The target is the bacterial zinc-specific metallo-regulatory protein.

Target sequence: MTDDESLDLVKQAIREVGLRATPARIATLQLLRHSSAPLTHAVVAEHLAASGVDKATAFRNLNDMADAGLLRRTELGDHVYRFEEFRPGEDESSSHPHFLCTACGTVSCLDDVKLTAGSQRASQAVGEVTEILLRGRCNDCQQTSP

Starting antibody Fv, numbered sequentially along each chain: VH: QVQLQESGPGLVKPSETLSLTCTVSGFSVSAYLSHWVRQAPGKGLEWLGVIHPEGMAEYNTPFTSRLTISVDTSKNQFSLKLSSVTAADTAVYYCARSPLRALDHWGQGTLVTVSS VL: EIVLTQSPDFQSVTPKEKVTITCRASQSVNILLHWYQQKPDQSPKLLIKHISELMSGIPSRFSGSGSGTDFTLTINSLEAEDAATYYCQQSDDYPWTFGQGTKLEIK

Backbone model:
């Protein structure tokens, strides 16, 4: 995919949810598309500061894009909100699994993780599953002894 | 089913603080934006502000010095405090939520009268 | 701040007639224009979001149209139960704003 085609797709995605495709919003979505993990307000604001986008504008853009349905806003039990683009076929009622490192706070996407058929039936007997989260210590933190 | 319910005192003295709580059920306040809207008797709708799940708020310009909106995700509630009230703040106060930038569910509203 | 101006402020209407309410925005709001119905002593109810998307449970006699700055709510074949005040609202930019309202009464 060429840089021109990628830019056009970013603009189209922003416009389809009713938002103007401003340079700040384009840069935000481009950053999230290149990310391998959901990003916090602070990380997004840091990256966009080089482009002249202030912290308040970066925060507002993330929230507006999430409210419009373009981004997923996720809180994973650590009182930290993170943003990522929805995967194809996802909506508010379905989410790909995540791994949260309880030592360093790094979040990883687990796109290849699925519940077994038995686990899914057992879960559905309780209610609708909207999120799967694994918590543990990442490999880097396991190598760091107390 | 999605429900929002306002609660708080219906009578507030001038110069005091108006305080309301919205209790929601059928959804989590952490998943949507939470809004306050008011309507003075016989008048139109006035958007007061919004709180995002992470605690960031936006307020309508006339209220930036007097209005605080807060959210408590552990209680599934969000709140409004409006300080230094006058008779002009007499209104029905509504809480509402917004998915996809539209106010799709509203509370039933609570009348707050500012009077001596 | 984006100002929304509705027209008319008030209309007395015979049942079965077509009703048109307009909303003009002081600047473009893209698709982020919505319509609400408020009956006496009730909360507002979202009828139409994003200009023309009819909410579930709303009768098909309601429709929305427009673009840019000029928007229209249409009620084809008015029913007695449609007597209410109607508001347009934009969510393009903060502060979010409402039109002043259009009150419909039945003759």

Every structure and every change in binding described here is a prediction, not a measurement.

## Round 1: heavy-chain p.Tyr32Trp

Heavy-chain p.Tyr32Trp, in CDR-H1, lowers predicted affinity relative to the starting design, our baseline. The substitution trades a phenol for a larger indole ring. Neither antibody can be placed reliably on the target, so there are no trustworthy contacts to explain the fall. The baseline keeps its tyrosine.

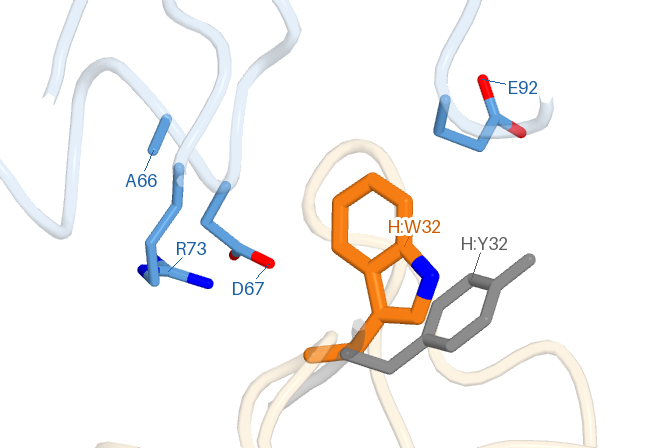
Heavy-chain p.Tyr32Trp, with the old side chain in gray, the new one in orange, and target Ala66, Asp67, Arg73 and Glu92 in blue. Each close-up shows one of several predicted models, with close polar atoms joined by dashes; the text counts only contacts that most of the models share.

## Round 2: heavy-chain p.Glu54Leu

With heavy-chain p.Glu54Leu, in CDR-H2, predicted affinity falls. Leucine removes a negative charge along with the side chain's ability to accept hydrogen bonds. The binding geometry is uncertain both before and after, so we cannot tell whether either loss is responsible. Glutamate stays.

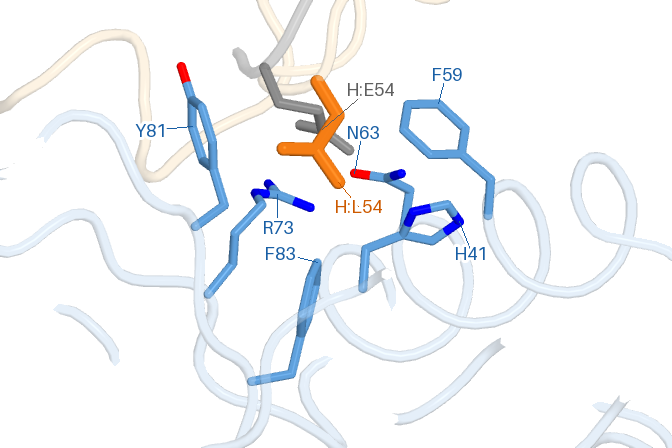
Heavy-chain p.Glu54Leu with target His41, Phe59, Asn63, Arg73, Tyr81 and Phe83.

## Round 3: light-chain p.Ile31Asn

Light-chain p.Ile31Asn puts a polar amide in place of a branched hydrocarbon in CDR-L1, and predicted affinity drops. The antibody still has no well-defined position on the target, which leaves the cause open. The substitution is set aside.

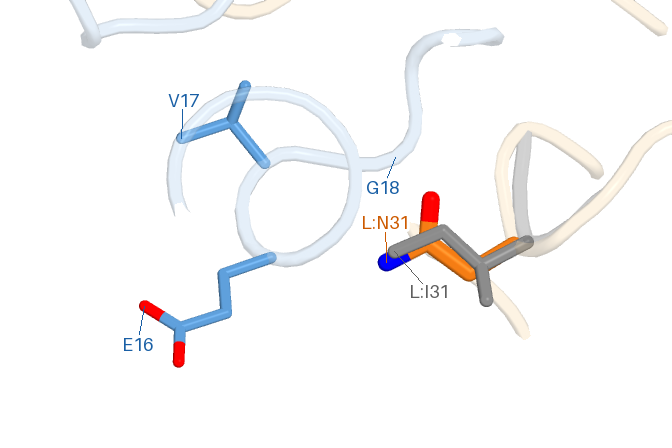
Light-chain p.Ile31Asn with target Glu16, Val17 and Gly18.

## Round 4: light-chain p.Leu32Val

One position further along CDR-L1, light-chain p.Leu32Val also reduces predicted affinity. Valine is hydrophobic like leucine, but it is shorter and branches closer to the backbone. Lost reach could matter, although neither modelled complex is dependable enough to show it. The starting design remains the baseline.

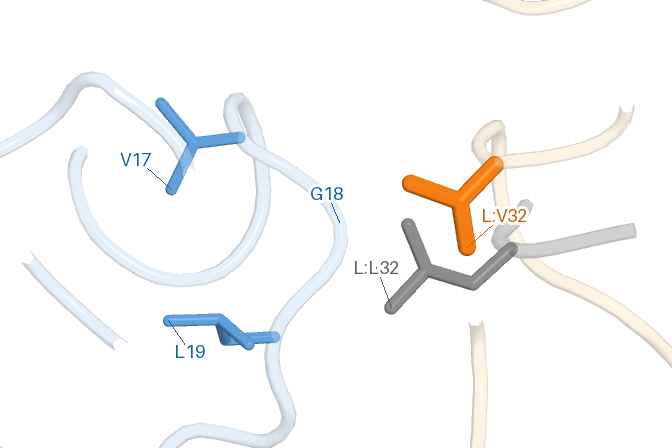
Light-chain p.Leu32Val with target Val17, Gly18 and Leu19.

## Round 5: heavy-chain p.Leu100Gly

Heavy-chain p.Leu100Gly removes a side chain from CDR-H3, and predicted affinity falls. Glycine offers little packing surface and makes a loop more flexible, which can raise the cost of ordering it on binding. With the docking unresolved in both versions, that is only a possibility. Leucine is retained.

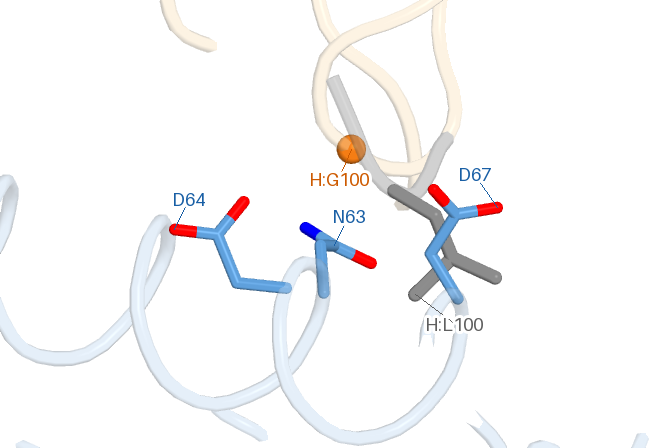
Heavy-chain p.Leu100Gly, with the old antibody overlaid on the new pose, and target Asn63, Asp64 and Asp67.

## Round 6: heavy-chain p.Pro99Lys

With heavy-chain p.Pro99Lys, also in CDR-H3, predicted affinity rises sharply. The proline version has no convincing placement on the target. The lysine version settles into a defined one, where heavy-chain Lys99 forms a salt bridge with Glu92 in a target loop.

It is tempting to credit the charge pair, but the substitution also changes the backbone. Proline restricts the shapes a loop can take and lacks an amide hydrogen, so simply removing it may be what lets CDR-H3 fit. This design becomes the baseline.

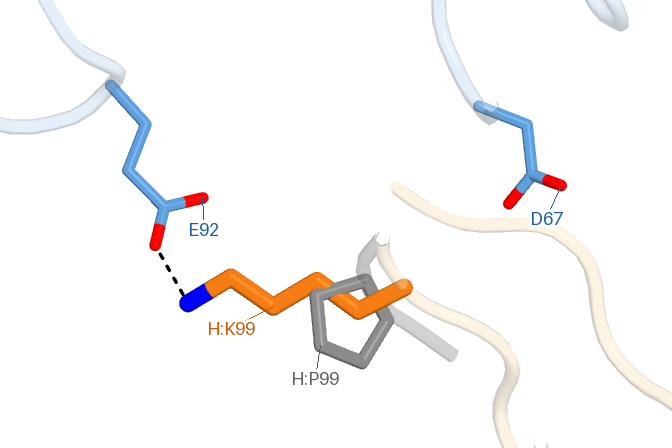
Heavy-chain p.Pro99Lys with target Asp67 and Glu92.

## Round 7: light-chain p.Trp96Ser

Light-chain p.Trp96Ser, in CDR-L3, brings a large fall in predicted affinity. The tryptophan only grazes target Asp67, and the serine makes no consistent contact with the target. Elsewhere, target Arg60 loses its packing against heavy-chain His52 and rests against heavy-chain Met56 instead.

So faint a direct contact hardly explains so large a loss. This part of CDR-L3 commonly lies where the heavy and light chains meet, and the bulky ring may support the loops that do touch the target. The baseline keeps it.

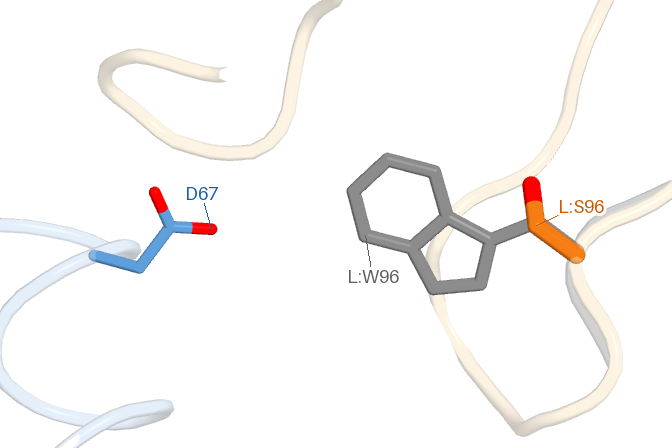
Light-chain p.Trp96Ser with target Asp67.

## Round 8: heavy-chain p.Leu33Asn

Heavy-chain p.Leu33Asn, in CDR-H1, raises predicted affinity. Leucine lies against Asp67 on a target helix. Asparagine keeps that contact and adds a hydrogen bond to Arg73 on a target strand. An amide probably suits these charged neighbours better than a hydrocarbon does.

The surrounding interface shifts too. Heavy-chain Pro53 and Glu54 now meet target Tyr81, heavy-chain Met56 replaces His52 against target Arg60, and heavy-chain Arg101 stops packing against target Asp64. The gain may therefore reflect more than the new hydrogen bond. Heavy-chain Asn33 joins Lys99 in the baseline.

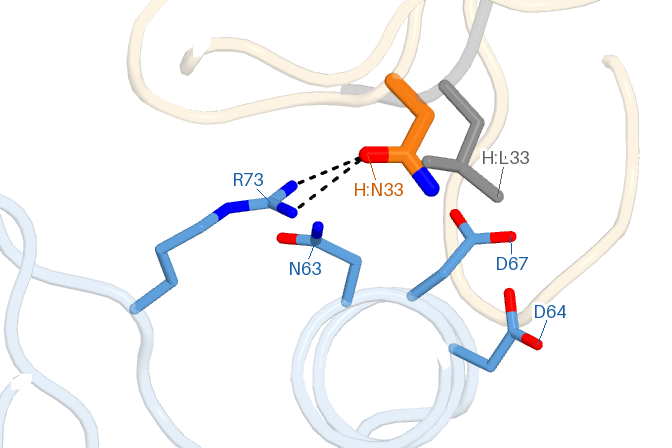
Heavy-chain p.Leu33Asn with target Asn63, Asp64, Asp67 and Arg73.

## Round 9: heavy-chain p.His52Tyr

Heavy-chain p.His52Tyr enlarges an aromatic side chain in CDR-H2, and predicted affinity rises. Histidine touches target Asn63 and hydrogen-bonds to it. Tyrosine stretches along target Phe59, Arg60 and Asn63, and makes its hydrogen bond to target Asp64. Its ring apparently covers more of the helix while its polar tip suits the acidic residue there.

In addition, heavy-chain Asn33 gains a hydrogen bond to the backbone of target Asn63, and heavy-chain Glu54 settles against target Phe59. Heavy-chain Arg101 leaves target Leu19 and regains its packing with target Asp64. The tyrosine is carried forward in the baseline.

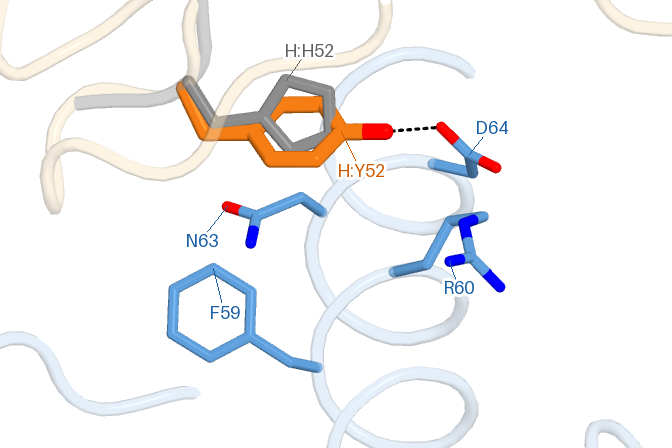
Heavy-chain p.His52Tyr with target Phe59, Arg60, Asn63 and Asp64.

## Round 10: heavy-chain p.Ser98His

After heavy-chain p.Ser98His, in CDR-H3, predicted affinity falls steeply. Serine forms a hydrogen bond with target Asp67, whereas the histidine variant can no longer be positioned with confidence. Histidine can make hydrogen bonds too, so the likely problem is size or geometry: a ring may not fit where a small hydroxyl does. Serine stays.

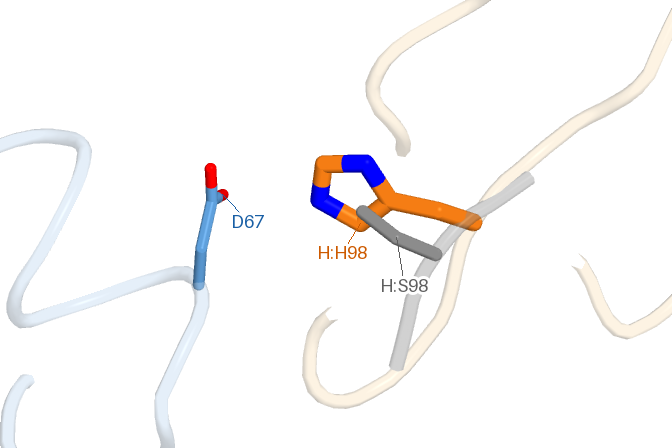
Heavy-chain p.Ser98His with target Asp67.

## Round 11: light-chain p.Leu32His

Light-chain p.Leu32His, in CDR-L1, sends predicted affinity far below the baseline. Leucine rests against Gly18 in a target loop. Histidine does the same and adds hydrogen bonds to the backbone of target Val17 and Gly18.

Across the interface, however, heavy-chain Asn33 loses its hydrogen bond to the backbone of target Asn63, and heavy-chain Met56 parts from target Ala56. The packing of heavy-chain Arg101 moves from target Asp64 to Leu19. The new bonds may come at the price of a poorer overall fit, or fail to repay the cost of stripping water from histidine. Leucine, which also fared better than valine, is kept.

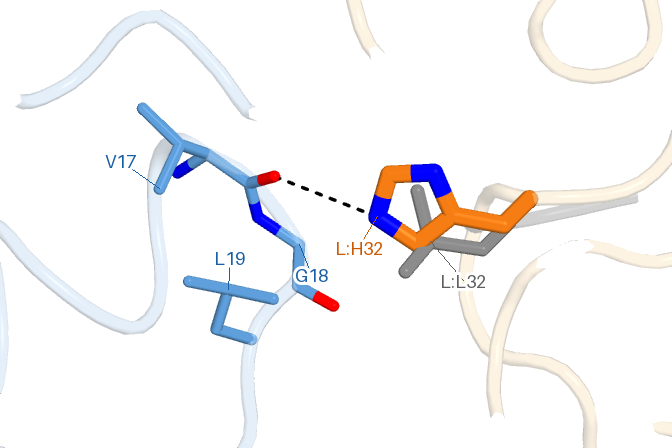
Light-chain p.Leu32His with target Val17, Gly18 and Leu19.

## Round 12: heavy-chain p.Arg101Phe

Heavy-chain p.Arg101Phe, in CDR-H3, greatly reduces predicted affinity. Arginine lies along target Asp64, Asp67 and Ala68, forming salt bridges with the aspartates. Phenylalanine touches the same residues, plus target Leu19, but cannot balance their charge.

Packing is also lost between heavy-chain Asn33 and target Asp67, heavy-chain Tyr52 and target Arg60, and heavy-chain Met56 and target Ala56. Covering this acidic patch with a nonpolar ring is probably costly, however well the ring fills the space. The baseline holds on to arginine.

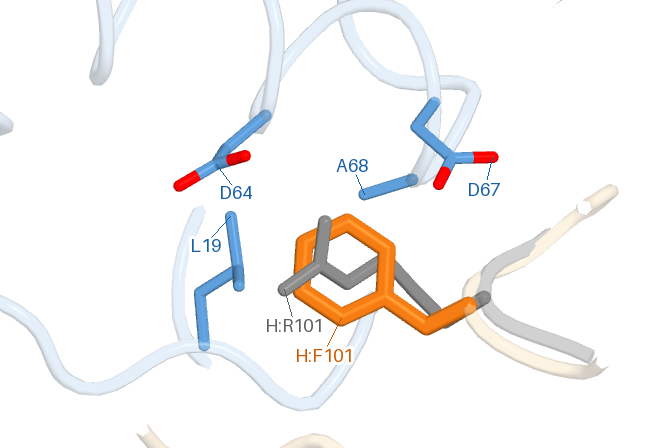
Heavy-chain p.Arg101Phe with target Leu19, Asp64, Asp67 and Ala68.

## Round 13: heavy-chain p.Lys99Asn

Heavy-chain p.Lys99Asn, in CDR-H3, leaves predicted affinity about level. Lysine's packing and salt bridge with target Glu92 disappear, and asparagine merely brushes target Asp67. Meanwhile, heavy-chain Glu54 gains packing and a hydrogen bond with target His41, and heavy-chain Met56 loses touch with target Ala56.

The salt bridge thus looks dispensable in this background. The new contacts may compensate for it, but the result also supports the idea that the gain in round 6 comes mainly from removing proline. With no clear advantage to switching, lysine stays.

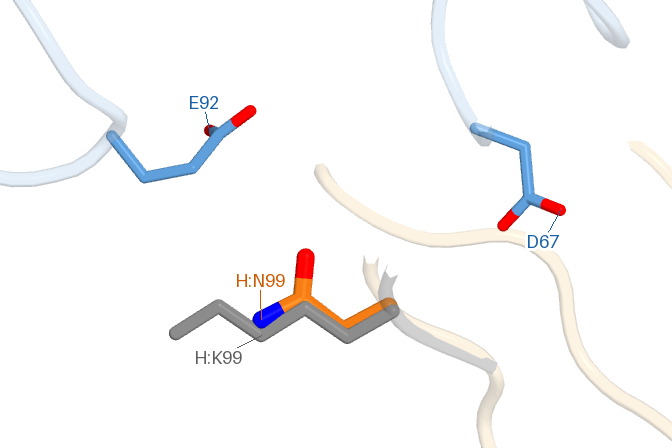
Heavy-chain p.Lys99Asn with target Asp67 and Glu92.

## Round 14: heavy-chain p.Glu54Ile

With heavy-chain p.Glu54Ile, in CDR-H2, predicted affinity is essentially unchanged. Glutamate sits against target Phe59 and Tyr81 and hydrogen-bonds to target Asn63. Isoleucine keeps only the contact with target Phe59 and adds one with target His41, while heavy-chain Tyr52 loses its packing against that phenylalanine.

Hydrophobic contact may roughly offset what is lost. That does not make any nonpolar residue acceptable here: leucine lowers predicted affinity in round 2, though it has a different shape and is tested on a different baseline. Glutamate is retained.

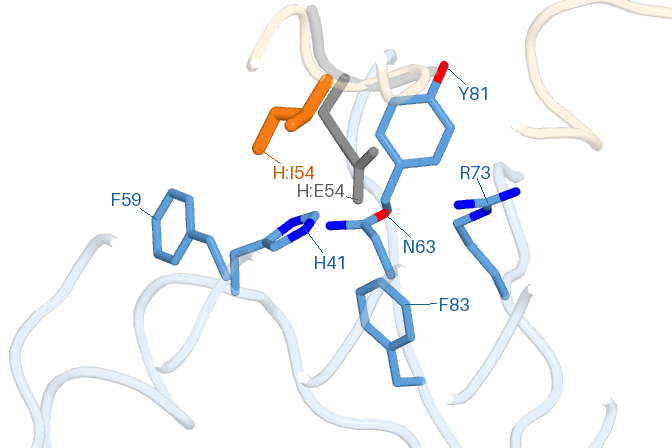
Heavy-chain p.Glu54Ile with target His41, Phe59, Asn63, Arg73, Tyr81 and Phe83.

## What the predictions favor

The best design combines heavy-chain p.Leu33Asn, p.His52Tyr and p.Pro99Lys. Its predicted affinity is far above that of the start, and its interface is modelled with confidence.

Final sequence: VH: QVQLQESGPGLVKPSETLSLTCTVSGFSVSAYNSHWVRQAPGKGLEWLGVIYPEGMAEYNTPFTSRLTISVDTSKNQFSLKLSSVTAADTAVYYCARSKLRALDHWGQGTLVTVSS VL: EIVLTQSPDFQSVTPKEKVTITCRASQSVNILLHWYQQKPDQSPKLLIKHISELMSGIPSRFSGSGSGTDFTLTINSLEAEDAATYYCQQSDDYPWTFGQGTKLEIK

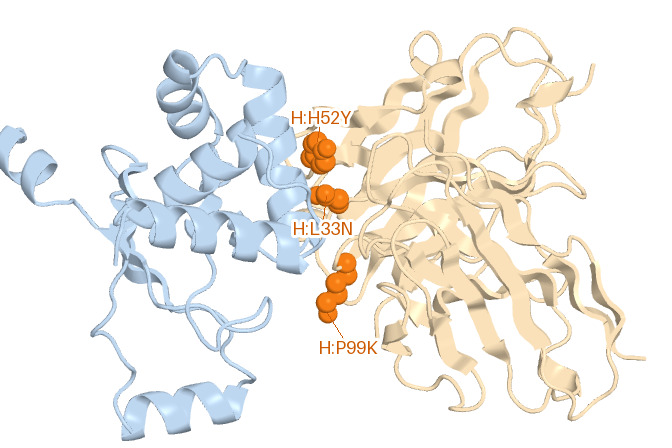
The whole final complex, with the target in pale blue, the antibody in pale orange, and side chains that differ from the start as orange spheres.

The modelled interface centres on the target's acidic helical patch at Asp64 and Asp67. Here the predictions favor a positively charged arginine at heavy-chain 101, a small serine at heavy-chain 98, and an asparagine at heavy-chain 33 that also reaches target Arg73. At heavy-chain 52 they prefer tyrosine, which pairs broad packing with a hydrogen bond. The backbone of heavy-chain Leu100 hydrogen-bonds to that of target Asp67, and light-chain Tyr94 hydrogen-bonds to target Asp64.

Around this core, the favored hydrophobic light-chain Ile31 and Leu32 cover target Gly18. Salt bridges join heavy-chain Glu58 to target Arg60 and light-chain Asp92 to target Arg20, though no round tests them. There is some latitude at heavy-chain 99, where lysine and asparagine fare alike, and at heavy-chain 54, where glutamate and isoleucine do.

The predictions argue against proline at heavy-chain 99, glycine at heavy-chain 100, a bulky ring at heavy-chain 98 and a nonpolar one at heavy-chain 101. They also favor leaving light-chain Leu32 and Trp96 in place, even though histidine at the first offers extra hydrogen bonds and the second scarcely meets the target.